Target: a globin from Methylococcaceae

Target sequence: MNQFNDSFERCINDPLFLDQFYEVFLSSSDEISGMFTDTDMGTQKAMLMTSLVYMSRAHKGSLASIAEKHNKHNLNINPYLYALWLDSLIAAAKSIDPLFDDMTERLWRETLQQGIDFMVSQYD

Starting minibinder sequence: SPRRRMLLRKKRKHEENIQTLSETLAGAQAMLREIEASGAVGEDEKALTARLVQAIKNFIEREKAYLRGLIREIEGML

Predicted complex (target, then binder):
């Protein structure tokens, strides 16, 4: 548990972490970059920060509000986008956290997958 | 002037970002209060959540700094 928390804190306190995430995420698919063409990225980074806080703490009530915002802004987004989302987040964390190893990646994926599963269950 | 209109549009966009981030901050602060009141979560989870609240505050301050720079530039055109 502490290894995830320490890694997560190192990433979220680095001002380049969210920038790195969106660089990877938007470059991973023309569909994704197209959805963000008219989007204010400062707002998206704020929403991502809030999502990460809630997912890392497994507060399902808060996840419902976040899921509603995602569905409202990203209508008809299929569950495979969250797979790219997670992969992009891991790639950004690897580039930011000098202590990021295989155990750390497993902890990130396990911790955040619960929140992803909730978001996917609210799709539709 | 086209440039002045562009700067005013950027200013409005940063004002909107600050509003959105402030709403996000209020949500995160409410979550921290719920965690603190719960007693069911450990100090590590509470400490991490408090640091996430601080990260949002820092984000807001960066947006405010951009806004102040835009305001000075717009005023210098008058």
């Amino acid at each position: 548990m502490n290894q995830f928390n320490d890694s997560f804190e190192r990433c979220i306190n680095d001002p380049l972490f969210l920038d790195q995430f969106y660089e990877v995420f938007l470059s991973s698919s023309d569909e994704i970059s197209g959805m963000f063409t008219d989007t204010d990225m400062g707002t998206q980074k704020a929403m991502l920060m809030t999502s990460l806080v809630y997912m890392s703490r497994a507060h399902k009530g808060s996840l419902a509000s976040i899921a509603e915002k995602h569905n409202k802004h990203n209508l008809n987004i299929n569950p495979y986008l969250y797979a790219l989302w997670l992969d992009s987040l891991i790639a950004a964390a690897k580039s930011i956290d000098p202590l990021f190893d295989d155990m750390t990646e497993r902890l990130w994926r396990e911790t955040l997958q619960q929140g992803i599963d909730f978001m996917v269950s609210q799709y539709d | 002037s086209p440039r002045r209109r562009m700067l005013l549009r950027k200013k409005r966009k940063h004002e909107e970002n600050i509003q959105t981030l402030s709403e996000t901050l209020a949500g995160a602060q409410a979550m921290l209060r719920e965690i603190e009141a719960s007693g069911a979560v450990g100090e590590d989870e509470k400490a991490l959540t408090a640091r996430l609240v601080q990260a949002i505050k820092n984000f807001i301050e960066r947006e405010k700094a951009y806004l102040r720079g835009l305001i000075r530039e717009i005023e210098g055109m008058l």

The structures and binding effects described here, however plausible, were all computed rather than measured.

## Step 1: L48A

Following L48A, the target was predicted to be bound far better than by the starting design, which could not be placed reliably. The new alanine, in binder helix 2, rested against target N5, suggesting that leucine had fitted poorly there. This variant became the template, the best design so far and the basis for subsequent swaps.

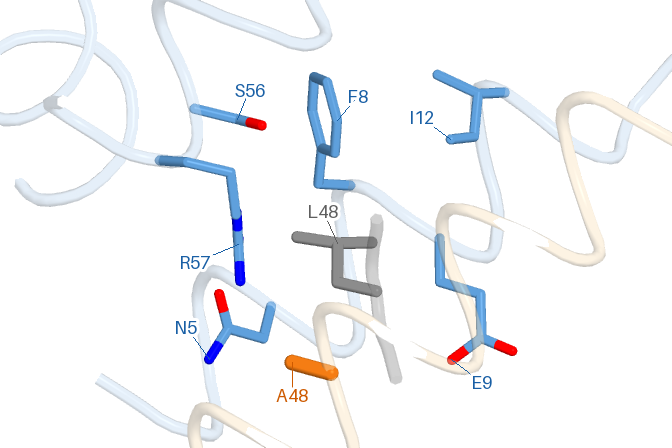
L48A near target N5, F8 and R57, with the old side chain gray, the new one orange and target residues blue. The close-ups each come from a single predicted structure, whose polar contacts are dashed; a bond that most other predictions lack is treated as absent in the text.

## Step 2: A48F

A48F was expected to weaken binding. Where alanine had met only target N5, the ring also reached target F8 and R57, and binder F59 picked up target M49. However, binder N58 lost its hydrogen bond to target N13, which may have outweighed the added packing. The template kept A48.

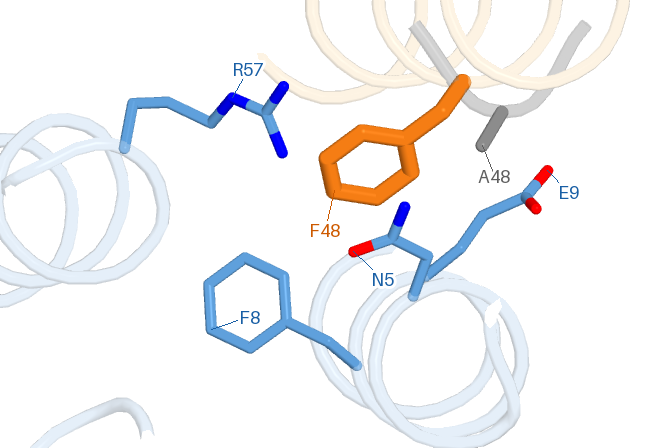
A48F with target N5, F8, E9 and R57.

## Step 3: A30K, E45Q, A48L

For the variant with A30K, E45Q and A48L, we expected binding to be far weaker than the template's. No dependable binding mode emerged. In the template, binder E45 in helix 2 had made a hydrogen bond to target N5 and a salt bridge to target R57, while A30 in helix 1 had no stable contact. Losing that charge or restoring the starting leucine could have hurt, but the swaps were not separated, and all were dropped.

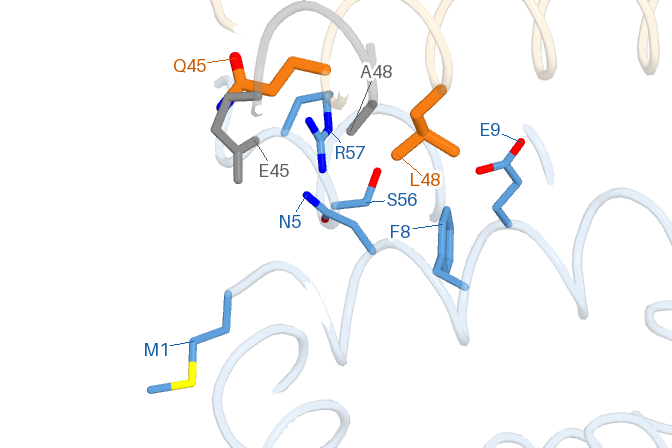
A48L and E45Q near target N5 and R57.

## Step 4: K13R

Against the target, the K13R variant was predicted to perform on par with the template. Arginine at this helix 1 position kept lysine's contact with target D40 and added a salt bridge to it. Competition from water may have limited the value of that charge pair. The template kept K13.

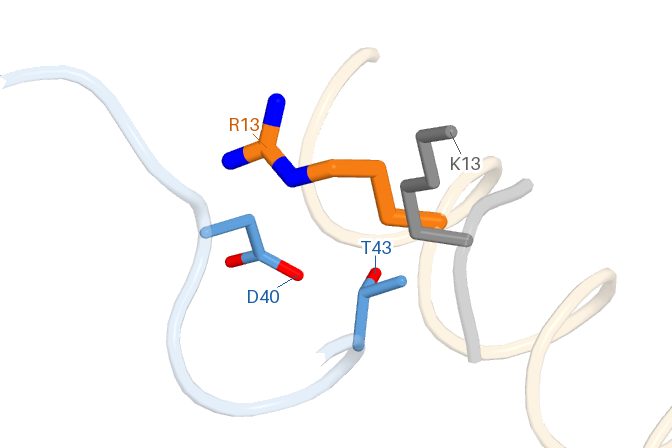
K13R with target D40 and T43.

## Step 5: A28S, M31A, F59W

When A28S, M31A and F59W were applied, modelled binding weakened. In binder helix 1, S28 only grazed target V53 and Y54, as alanine had, while trimming M31 removed its packing against target Y54 and R57. In helix 2, W59 kept target L18, reached target M49 and hydrogen-bonded to the backbone of target I12. Binder N58 lost its bond to target N13. The losses may have exceeded the gains, though no single swap could be blamed. None was kept.

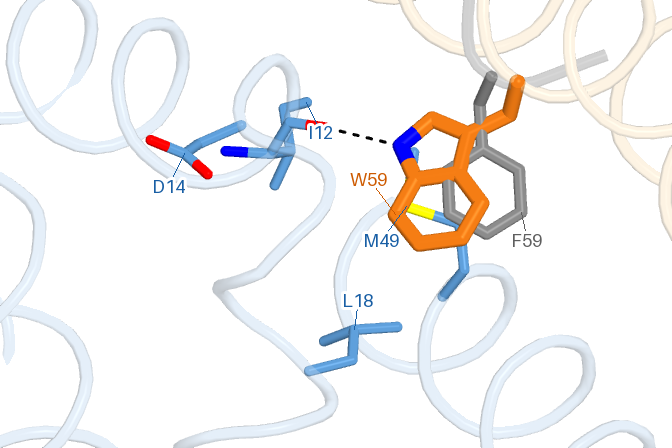
F59W with target I12, L18 and M49.

## Step 6: R3Y, A48F, G76A

Following R3Y, A48F and G76A, the target was predicted to be bound far better than by the template. The binder shifted, and its F48 lay against target E9 and R57 as well as N5. Binder T20 and L21 settled onto target T43, and the backbone of binder G27 hydrogen-bonded to target Y54. In exchange, binder N17 lost its bond to target T43, and L21 left target A46 and M49.

Neither binder position 3 (helix 1) nor 76 (helix 2) made lasting target contact before or after. Since A48F alone had been unfavorable, the benefit needed one or both of those swaps, for reasons the contacts did not reveal. All three entered the template.

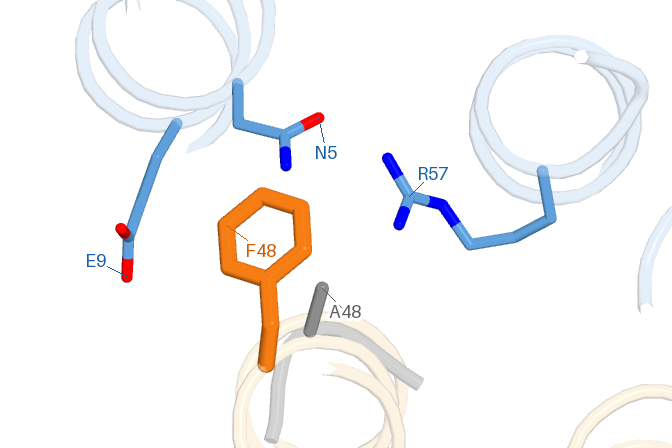
A48F with target N5, E9 and R57, the old binder overlaid on the new pose.

## Step 7: G27I, I35V, L52V

Together, G27I, I35V and L52V were expected to weaken binding greatly. The variant could not be positioned with confidence. Previously, the binder's G27 backbone had hydrogen-bonded to target Y54 and H70, its I35 had met target L63 and I66, and its L52 had met target F8 and V53. Crowding at position 27 or looser packing by the shorter valines could have been responsible. The template stayed as it was.

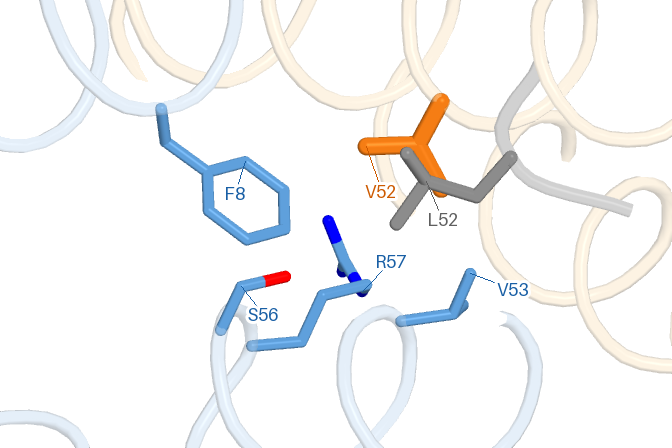
L52V near target F8 and V53.

## Step 8: A30Y, E34A, I35Q

For the helix 1 variant with A30Y, E34A and I35Q, we expected much weaker binding than the template's. Binder Y30 lost alanine's faint contact with target H70. Removing binder E34 cost packing against target I66, a salt bridge to target K69 and a hydrogen bond to target H70. The polar Q35 left target L63 and I66 and only brushed target R57. The binder also moved, giving up step 6's new contacts with target T43 and Y54. The swaps' individual effects were unresolved, and none was retained.

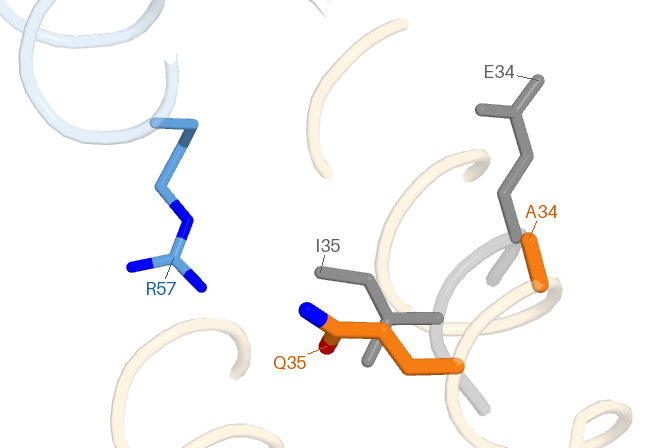
E34A and I35Q with target R57, the old binder overlaid on the new pose.

## Step 9: A28H

Against the target, the A28H variant was predicted to perform far worse than the template. Binder A28 had made a backbone hydrogen bond to target Y54, whereas histidine pressed against target T50, V53 and Y54. Binder N17 gained a bond to target D40, but G27 lost its bond to target Y54, and T20 and L21 left target T43. The larger side chain probably kept helix 1 from seating closely, and A28 stayed.

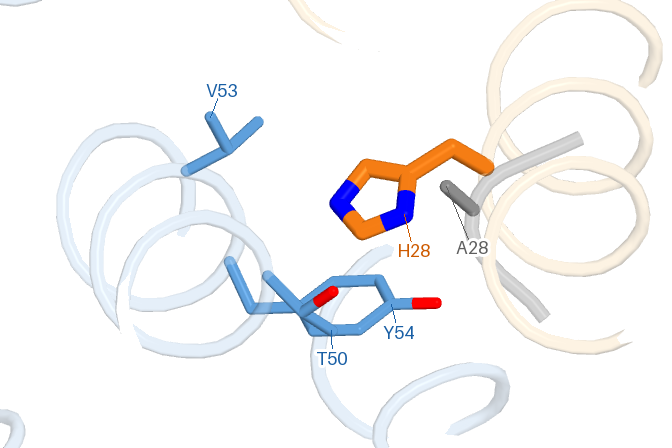
A28H with target T50, V53 and Y54.

## Step 10: L52Y

When L52Y was applied, computed binding weakened sharply. Leucine in binder helix 2 had nestled against target F8 and V53, but tyrosine gave no reliable placement. Its rigid ring and hydroxyl may have been too large or too polar for that hydrophobic patch. The template kept L52.

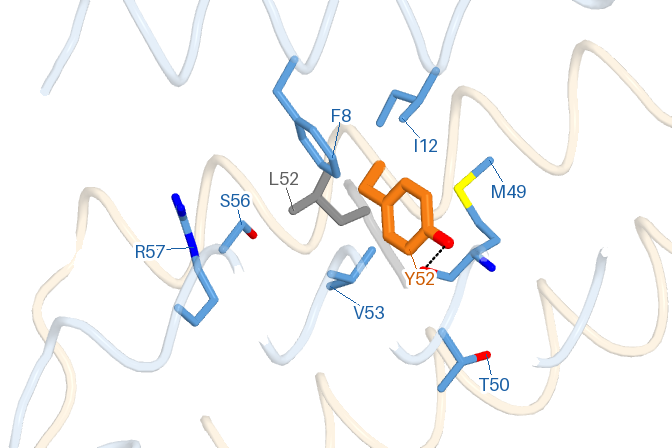
L52Y near target F8, I12, M49 and V53.

## Step 11: G27L

Following G27L, the target was predicted to be bound far worse than by the template. Glycine's backbone hydrogen bonds to target Y54 and H70 gave way to packing against target Y54, I66 and H70. The binder shifted, pulling its T20 and L21 off target T43 and its M31 off target H70. As in step 7, added bulk at position 27 may have prevented a close approach. Glycine was retained.

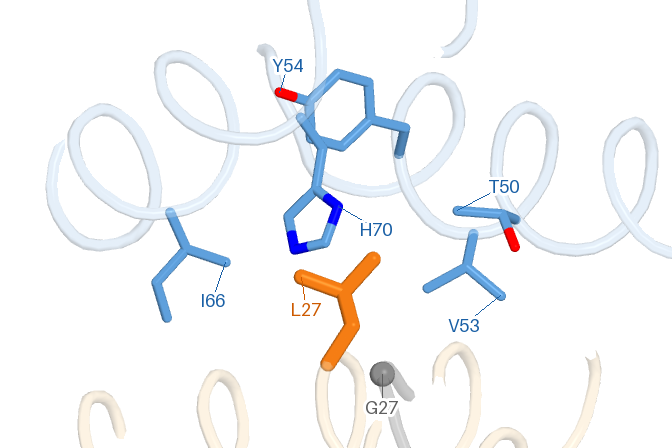
G27L with target Y54, I66 and H70, the old binder overlaid on the new pose.

## Step 12: F59H

F59H was expected to weaken binding greatly. Phenylalanine had sat among target L18, K45, A46 and M49. Histidine kept only M49 of these and hydrogen-bonded to the backbone of target I12. The binder moved, gaining contact with target E9 through R51 but losing packing against target T43 and L63. The smaller, more polar ring apparently filled this site poorly, and it was dropped.

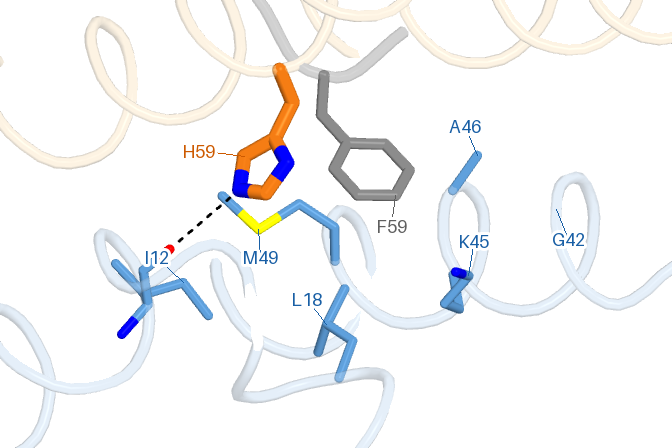
F59H with target I12, L18, K45, A46 and M49.

## Step 13: A30H

For the A30H variant, we expected binding on par with the template's. Histidine leaned on target H70, which alanine had only skimmed. The fuller contact brought no clear benefit, suggesting that this position was peripheral. The template kept A30.

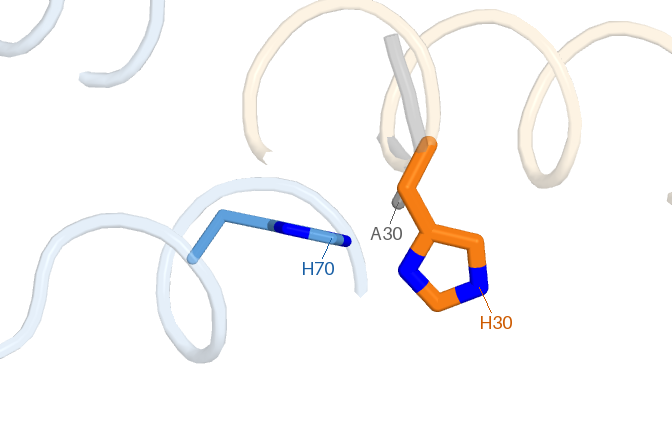
A30H with target H70.

## Step 14: E34L

Against the target, the E34L variant was predicted to perform about as well as the template. Leucine preserved the packing against target I66 without glutamate's salt bridge to target K69 or hydrogen bond to target H70, while binder N17 gained contact with target T43. Those polar links therefore seemed dispensable, although E34 remained in the template.

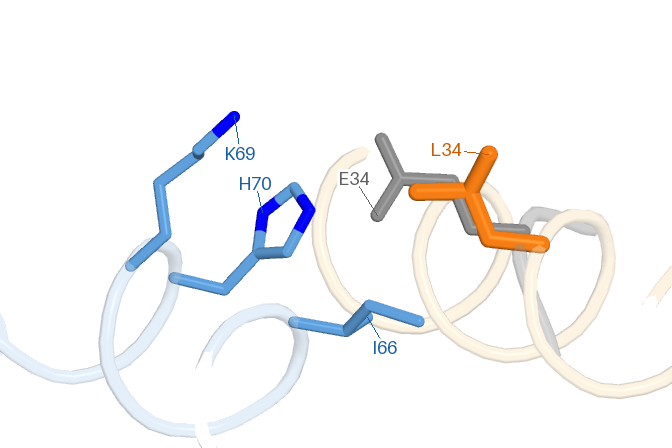
E34L with target I66, K69 and H70.

## Step 15: L52R

When L52R was applied, modelled binding weakened. Arginine kept leucine's contacts with target F8 and V53, reached target I12 and formed a salt bridge with target E9, which binder F48 no longer touched. Placing a charge against a hydrophobic patch may have cost more than the salt bridge returned. The swap was not kept.

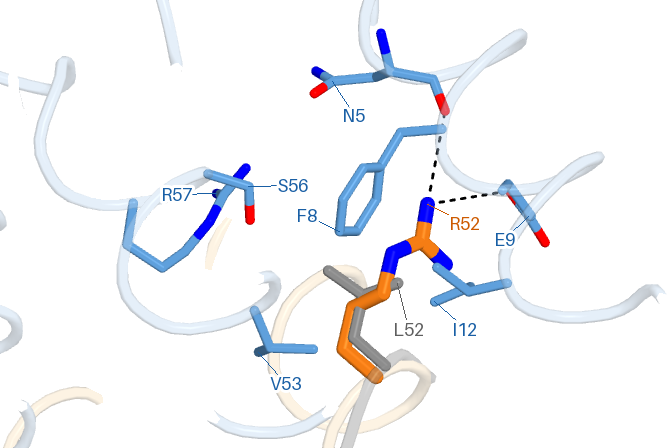
L52R with target F8, E9, I12 and V53.

## Step 16: K13N

Following K13N, the target was predicted to be bound much more weakly than by the template. Lysine had lightly touched target D38, whereas asparagine packed against and hydrogen-bonded to target D40. The binder shifted, bringing its N17 and L21 onto target A46 and losing step 6's new contacts with target T43 and Y54. The shorter side chain's bond may have favored a poorer seating of helix 1. The template kept K13.

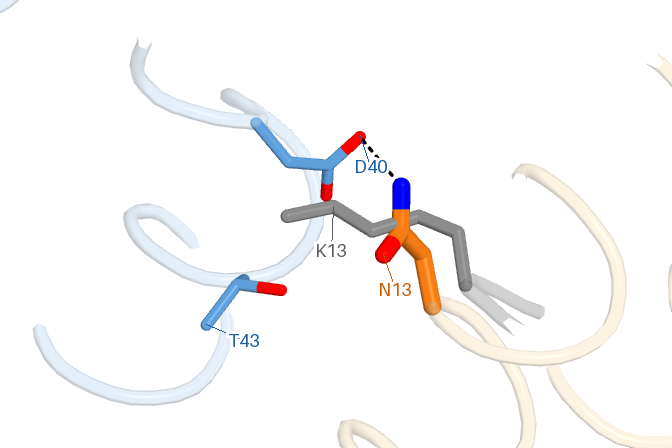
K13N with target D40 and T43, the old binder overlaid on the new pose.

## Step 17: F59Y

F59Y was expected to weaken binding severely. Tyrosine still met target L18 and M49 but traded packing against target K45 and A46 for a hydrogen bond to the latter's backbone. The binder moved, again losing its packing against target T43 and the bond from its G27 to target Y54. Accommodating the hydroxyl probably disturbed the wider fit, and F59 stayed.

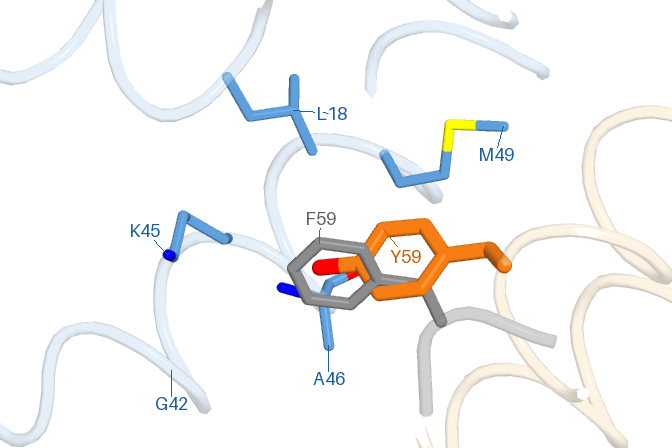
F59Y with target L18, K45, A46 and M49.

## Step 18: G39P

For the G39P variant, we expected binding to be stronger than the template's. Neither residue at this binder loop position made persistent target contact. Elsewhere, binder M31 moved from target H70 to target H59, and binder E34 left target I66 and K69 and hydrogen-bonded to that same H59. Proline may have helped indirectly by stiffening the loop between the helices. The swap was carried forward.

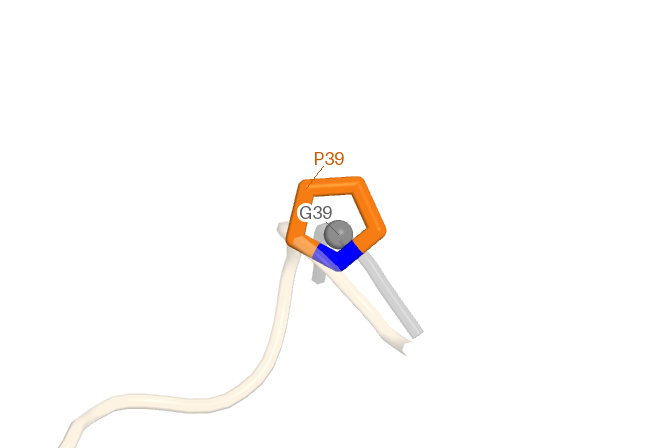
G39P, with no target residue close enough to be drawn.

## The resulting design

The best design overall came from step 18. It differed from the start by R3Y, G39P, L48F and G76A and was predicted to bind far better, with a confidently modelled interface.

Final sequence: SPYRRMLLRKKRKHEENIQTLSETLAGAQAMLREIEASPAVGEDEKAFTARLVQAIKNFIEREKAYLRGLIREIEAML

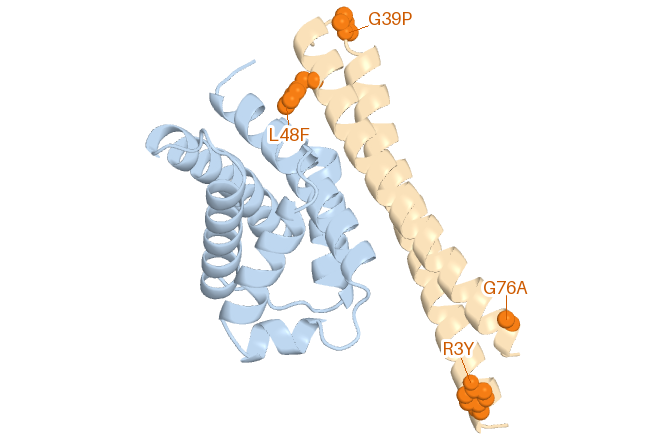
The final complex, with the target pale blue, the binder pale orange and side chains that differ from the start as orange spheres.

## What the predictions favored

On binder helix 1, the predictions favored small residues, G27 and A28, whose backbones could hydrogen-bond to target Y54. Binder M31 packed against target Y54 and H59, and binder T20 and L21 against target T43. Loss of that T43 packing repeatedly accompanied large predicted setbacks.

On binder helix 2, they favored leucine at 52 against target F8 and V53, and phenylalanine at 59 against target L18, K45, A46 and M49. Binder F48 lay against target N5, E9 and R57, but beat alanine only when introduced with Y3 and A76. Binder E45 and R51 supplied complementary charges for target R57 and E9, respectively, though neither was tested alone. In the binder's loop, proline was preferred at 39.

The predictions disfavored bulk at binder positions 27 and 28, tyrosine or arginine at 52, histidine or tyrosine at 59, asparagine at 13 and, in the backgrounds tried, leucine at 48. Preserving the close fit of both helices generally counted for more than adding a local hydrogen bond or salt bridge.